The starting design is a 65-residue minibinder that lays two helices against 2,3,4,5-tetrahydropyridine-2,6-dicarboxylate N-succinyltransferase. Its first helix runs along the target's N-terminal helix and neighbouring loops, while its second flanks that same target helix.

Target: MTHQWLKKAVLLSFRINDNQVIEGAESRYFDKVPMKFADYDEARFQKEGLPRCCQPAAVRQGAFIARNTVLMPSYVNIGAYVDEGTMVDTWATVGSCAQIGKNVHLSGGVGIGGVLEPLQANPTIIEDNCFIGARSEVVEGVIVEEGSVISMGVYIGQSTRIYDRETGEIHYGRVPAGSVVVSGNLPSKDGKYSLYCAVIVKKVDAKTRGKVGINELLRTID

Starting binder: SAELTLRIQKTVYEIFKEQLERKAKNGGPPISDEEIREIIEVGKNLQVPEIKKALMELLKEKLNQ

The predicted pose of the binder on its target:
Amino acid sequence: MTHQWLKKAVLLSFRINDNQVIEGAESRYFDKVPMKFADYDEARFQKEGLPRCCQPAAVRQGAFIARNTVLMPSYVNIGAYVDEGTMVDTWATVGSCAQIGKNVHLSGGVGIGGVLEPLQANPTIIEDNCFIGARSEVVEGVIVEEGSVISMGVYIGQSTRIYDRETGEIHYGRVPAGSVVVSGNLPSKDGKYSLYCAVIVKKVDAKTRGKVGINELLRTID
Amino acid sequence: SAELTLRIQKTVYEIFKEQLERKAKNGGPPISDEEIREIIEVGKNLQVPEIKKALMELLKEKLNQ
């Protein structure tokens, strides 16, 4: 319900302003949406508590970037929210209307999919304290619940099976809180092929998640 | 959740603030009556009172200039 109004705001904003030539540092653009920080000075960066926005990070107007975030060369699209303490690492993309929680790490080349239409579709959500490993993709309004660790090269859309190897349960569209997830595959019924899936290899609570490094946590995967 | 609702509604405000400020800077045709009604409808459906109030004040300010 509430996310529907965000998408309506984005779509309406495209009607409020027409395409215009936008002067960039090295090129020109013809677009409805300029870069958010194009007219920021040092005082405004400091007032908003944005410690680092590394060249050539791009954030479109209409995105919300909370304080104490680090933006490496990356892209944050209109309607997205990046909450406090989050790192958006090199070549990561935060798609339209995606919601990134507090203290998230979006590693190099991570794609968080945009969801603008249809209006009723959920935005992609990464909850607080998640780690999303390099080159992983979370798209189509999937929710990664708090404290989860997604290994590198994991691809999750609405139709991706998320297999919990401890319970045998298959989830769709949702990574349960505290899940440690790796890429994997499941065999067909006749054993003649296997199809990609995401595999929950263990669950961790917030206490454990806060005490061990990501490499250490992933070392115990059997 | 309340946290997600707050994030979304802050972002709604940010979108309209930045786009209305850009419209005022750039000139061109004024915002249409239909677009005004649509912004008001979005504002009516926001749940966080402070953001709802801020959006209505923003709209009043920009339309009276």

Every structure and binding outcome here is computed rather than measured. Each step alters the parent, meaning the best design so far, and only swaps from an improved variant are carried forward.

## Step 1: T11Y and N26Q

In the binder's first helix, Thr11 rests on target Leu6 and Gly79, and Asn26 hydrogen-bonds to target Gln20. Swapping both sharply reduces predicted binding. No reliable pose emerges; tyrosine may be too large for position 11, but neither swap is isolated.

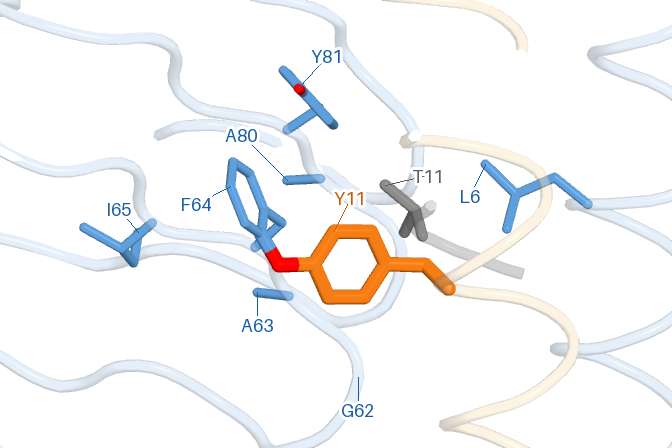
T11Y near target Leu6, Phe64 and Tyr81, with the old side chain gray, the new one orange and target residues blue. In every panel, a dashed line is a polar contact in that particular model; a bond that most other predictions lack is treated as absent in the text.

## Step 2: I8T

Binder Ile8 touches target Thr2, His3 and Leu6. With I8T in place, predicted binding is about the same as the parent's. Threonine keeps only Leu6, suggesting that the other contacts are dispensable or offset by shifts elsewhere.

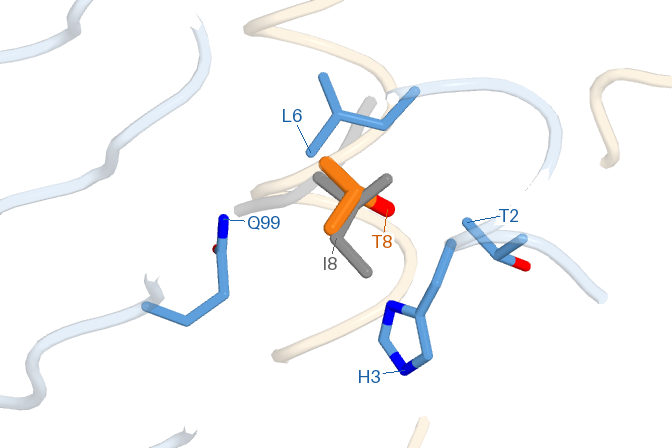
I8T beside target Thr2, His3 and Leu6.

## Step 3: E38I and N45V

On the second helix, Glu38 touches target Leu12 and pairs with Arg15, while binder Asn45 lies against target Trp5. For this variant, binding probably deteriorates badly. The binder cannot be placed confidently, and losing the salt bridge is one possible cause.

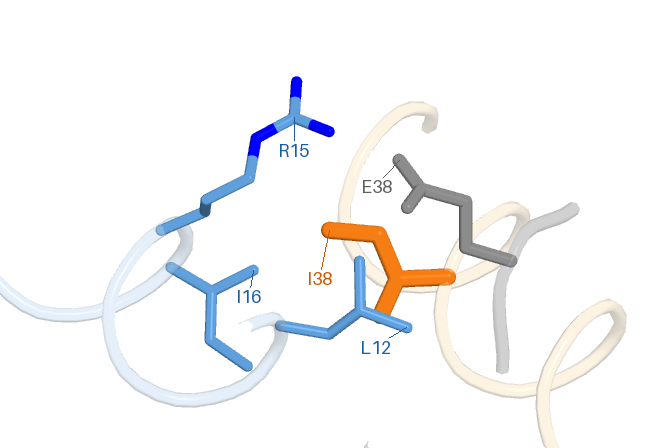
E38I beside target Leu12, Arg15 and Ile16.

## Step 4: V42M and N45I

Binder Val42 and Asn45 both lean on target Trp5. Against the parent, the computed outcome is negative. Both replacements still touch Trp5, and Met42 also reaches target Ala9, so the contacts leave the decline unexplained.

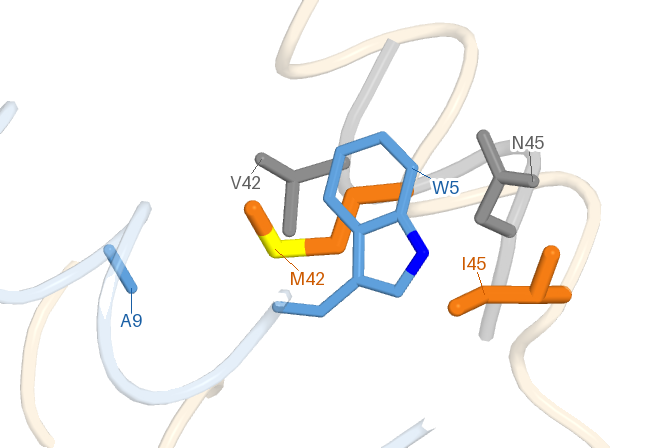
V42M and N45I with target Trp5 and Ala9.

## Step 5: I15K and E41F

Binder Ile15 nestles against target Ala9, Val10 and Gly62; binder Glu41 touches target Trp5. This variant is predicted to bind far more weakly than the parent. It has no convincing pose. Burying lysine's charge in a nonpolar patch is the likelier culprit, though E41F may contribute.

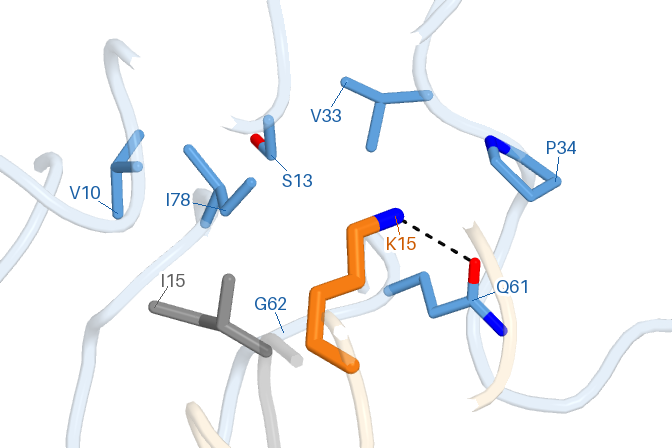
I15K among target Val10, Ser13, Gly62 and Ile78.

## Step 6: V12I and E14W

Binder Val12 touches target Leu6 and Ala9, while Glu14 pairs with target Lys36 and rests on Phe64. Together the swaps improve predicted binding, and this becomes the parent. Ile12 adds target Trp5 to its contacts, whereas Trp14 keeps Phe64 but forfeits the salt bridge. Isoleucine's extra carbon plausibly fills a small gap, although the credit cannot be divided.

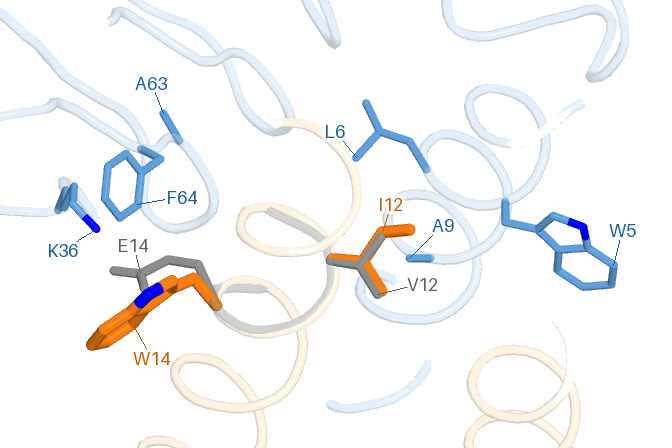
V12I and E14W with target Trp5, Leu6, Ala9, Lys36 and Phe64.

## Step 7: L20W and N26S

Binder Leu20 now touches target Ile16, and Asn26 hydrogen-bonds to target Gln20. With both swaps in place, modelled binding is much weaker. Neither new residue holds a consistent contact, and binder Gln19 loses its hydrogen bonds to target Asn17 and Lys32, suggesting that this end of the helix loosens.

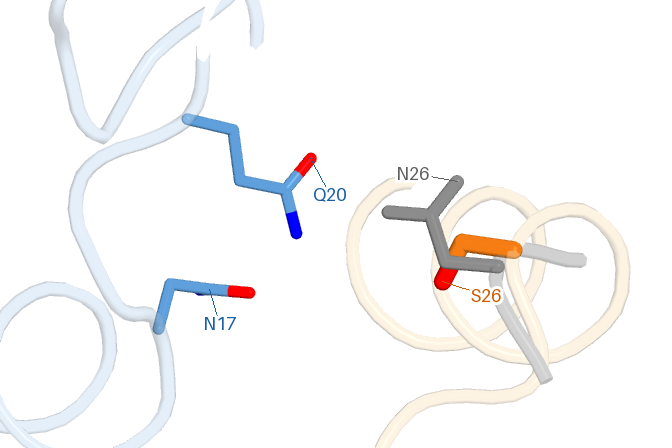
N26S beside target Asn17 and Gln20.

## Step 8: R7S and K10L

Binder Arg7 forms salt bridges with target Asp83 and Asp128, and both it and binder Lys10 touch target Tyr81. Here binding probably deteriorates severely. Ser7 keeps Tyr81 and hydrogen-bonds to target Gln99, while Leu10 only grazes Tyr81. Leaving the aspartates without their arginine is a likely cost.

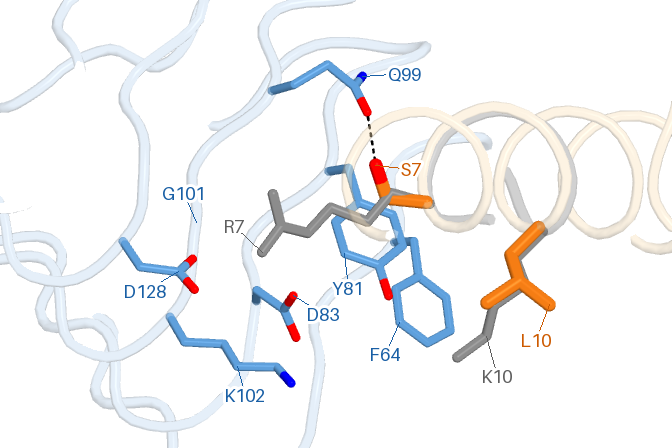
R7S and K10L with target Tyr81, Asp83, Gln99 and Asp128.

## Step 9: I12W

Binder Ile12 fits against target Trp5, Leu6 and Ala9. The computed outcome of I12W is strongly negative. No dependable pose remains, probably because a space that accepts valine or isoleucine cannot hold an indole ring.

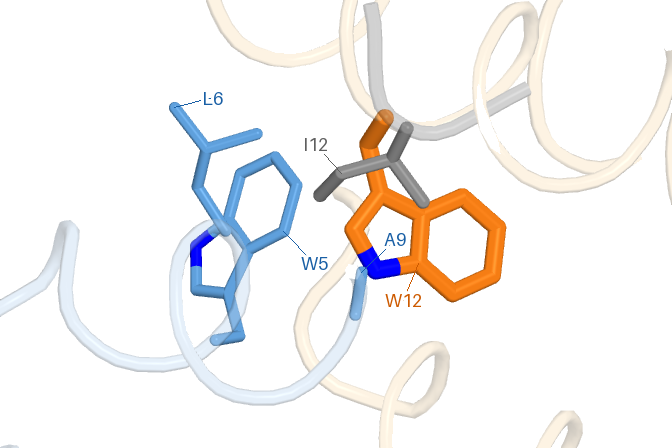
I12W against target Trp5, Leu6 and Ala9.

## Step 10: R22Y

Late in the first helix, Arg22 touches target Pro34 and hydrogen-bonds to target Gln20 and the Lys32 backbone. The R22Y binder is predicted to bind far more strongly and becomes the parent. Tyr22 lies against target Asn17, Gln20 and Pro34. A rigid, flat ring seems to suit these loops better than a flexible charged chain, even without its hydrogen bonds.

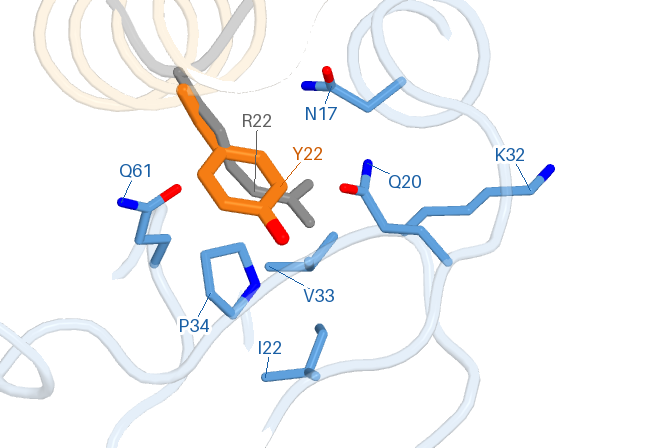
R22Y among target Asn17, Gln20, Lys32 and Pro34.

## Step 11: F16K

Binder Phe16 covers Ala9, Leu12 and Ile16 on the target helix. F16K greatly reduces predicted binding. The complex is no longer modelled with confidence, presumably because lysine replaces broad nonpolar packing with a charge that is costly to bury.

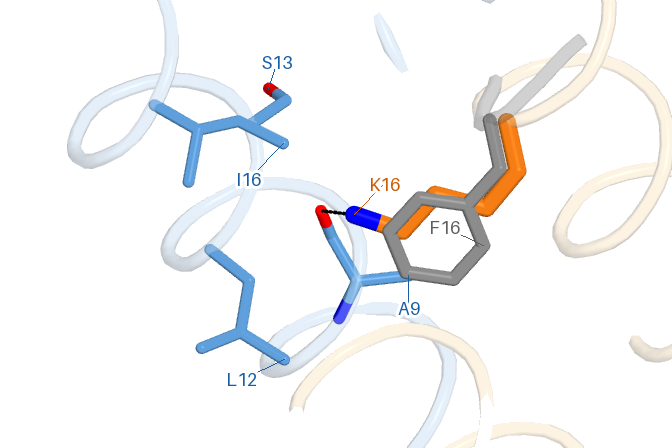
F16K facing target Ala9, Leu12 and Ile16.

## Step 12: W14E and P29T

Binder Trp14 rests on target Phe64, and Pro29, in the binder's connecting loop, just brushes target Asp18. With these swaps, predicted binding is stronger, and both pass into the parent. Glu14 recovers the salt bridge to target Lys36 while keeping Phe64, and Thr29 hydrogen-bonds to Asp18 through both side chain and backbone. Either could explain the gain, which hints that tryptophan was not what helped in step 6.

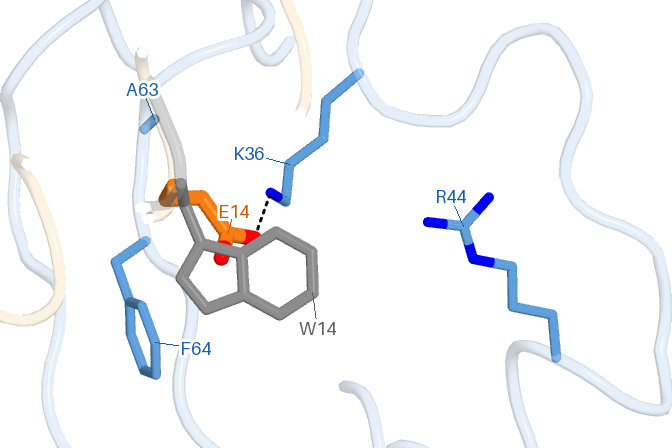
W14E with target Lys36, Arg44 and Phe64.

## Step 13: E41Y

Binder Glu41 lies against target Trp5. For E41Y, binding probably stays much the same, so the parent stands. Tyrosine touches the same tryptophan, and its ring apparently adds little.

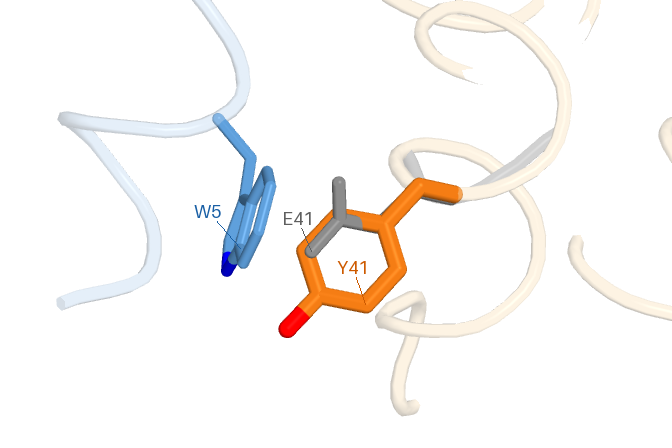
E41Y beside target Trp5.

## Step 14: L4R and E18D

Binder Leu4 touches target Gln99 and Ile125. Binder Glu18 pairs with target Lys36, touches Gln61 and hydrogen-bonds to the Gly62 backbone. The computed outcome is unfavourable. Arg4 trades Gln99 for a salt bridge to target Glu127, while Asp18 loses Lys36. Aspartate may simply be too short, though either swap could be responsible.

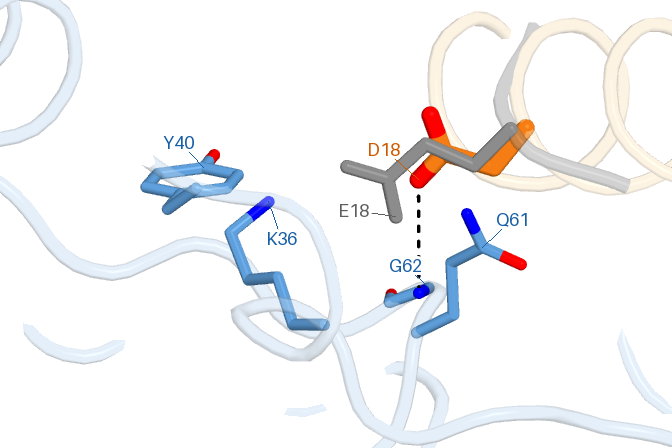
E18D near target Lys36, Gln61 and Gly62.

## Step 15: I31W

Ile31, in the binder's loop, touches target Ile16. The I31W binder is expected to bind much more weakly than the parent. Tryptophan still touches Ile16, so the contacts offer no explanation; its bulk may strain the loop.

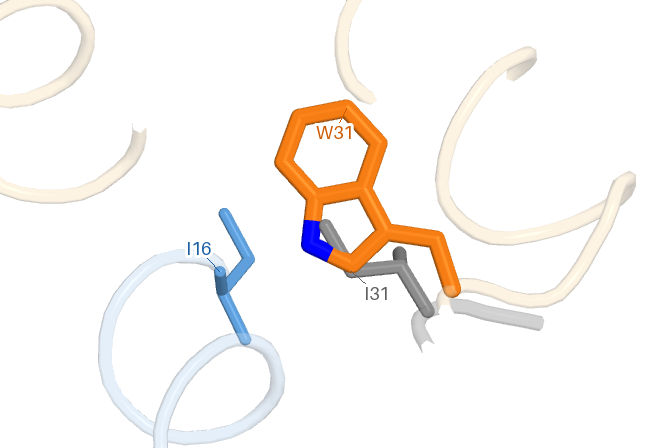
I31W beside target Ile16.

## Step 16: I8E and T11V

Binder Ile8 sits on target Thr2, His3 and Leu6, and Thr11 on target Leu6 and Gly79. These swaps reduce predicted binding. Glu8 exchanges its packing for hydrogen bonds to target His3 and Gln99, while Val11 adds target Tyr81. Since the tolerated Thr8 kept Leu6, losing that contact may matter, but T11V cannot be cleared.

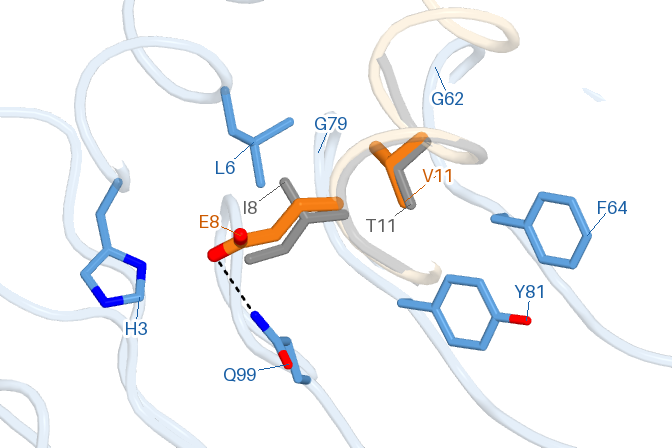
I8E and T11V with target His3, Leu6, Tyr81 and Gln99.

## Step 17: E3K and L4M

Binder Glu3 pairs with target Lys102 but sits near the like charges of Asp83 and Asp128; binder Leu4 touches target Gln99 and Ile125. With both swapped, modelled binding is about level, and the parent stays. Lys3 pairs with Asp128 and Met4 keeps leucine's contacts, which looks like an even trade.

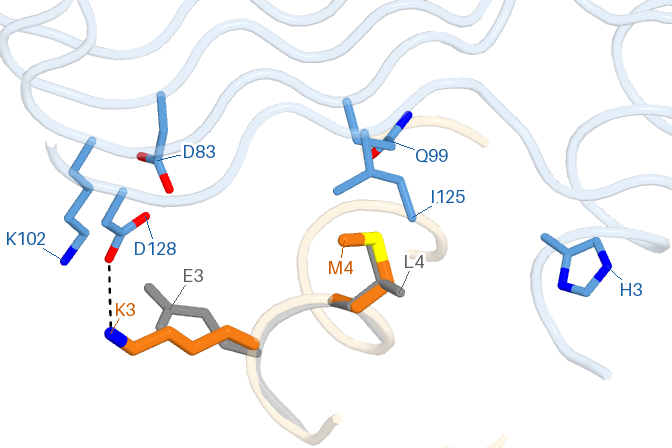
E3K and L4M with target Gln99, Lys102, Ile125 and Asp128.

## Step 18: K10L and E18H

Binder Lys10 lies across target Phe64 and Tyr81, while Glu18 engages target Lys36, Gln61 and Gly62. For this pair, binding probably deteriorates. Leu10 makes no lasting contact and His18 retains only Gln61. As in step 14, losing the salt bridge from position 18 may contribute.

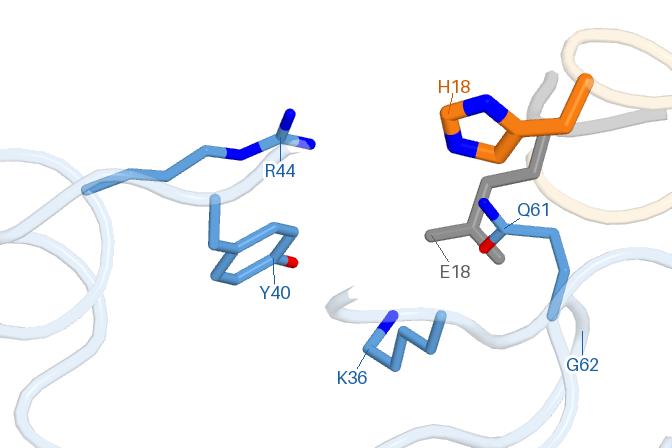
E18H near target Lys36, Gln61 and Gly62.

## What the target wants

The best design comes from step 12. It carries V12I, R22Y and P29T, has a confidently modelled interface, and is predicted to bind far better than the start.

Final binder: SAELTLRIQKTIYEIFKEQLEYKAKNGGTPISDEEIREIIEVGKNLQVPEIKKALMELLKEKLNQ

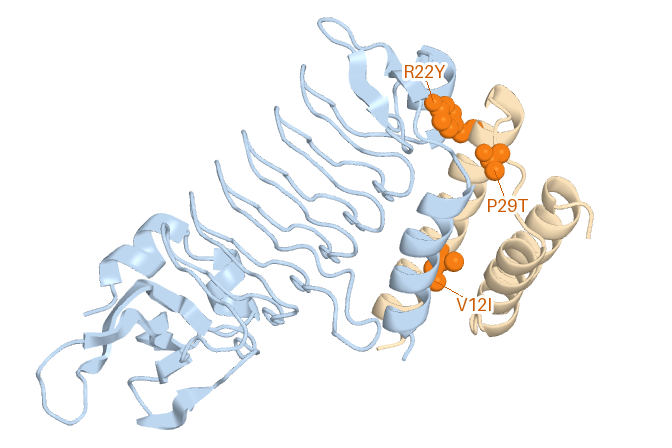
The final complex, with the target pale blue, the binder pale orange and the side chains changed by V12I, R22Y and P29T as orange spheres.

The predictions favor a closely fitted nonpolar core against the target's N-terminal helix, built from binder Ile12, Phe16 and probably Ile15. The clearest single gain comes from tyrosine at binder position 22, against target Asn17, Gln20 and Pro34.

Around this core they favor polar side chains that reach their partners: binder Arg7 for target Asp83 and Asp128, binder Glu14 and Glu18 for target Lys36, and binder Thr29 for target Asp18. These assignments are less certain because they rest on paired swaps.

Binder positions 3 and 41 look tolerant, and position 8 accepts threonine. The predictions argue against putting lysine in the core, giving up salt bridges without replacement, and forcing tryptophan into positions 12 or 31, where isoleucine already fits.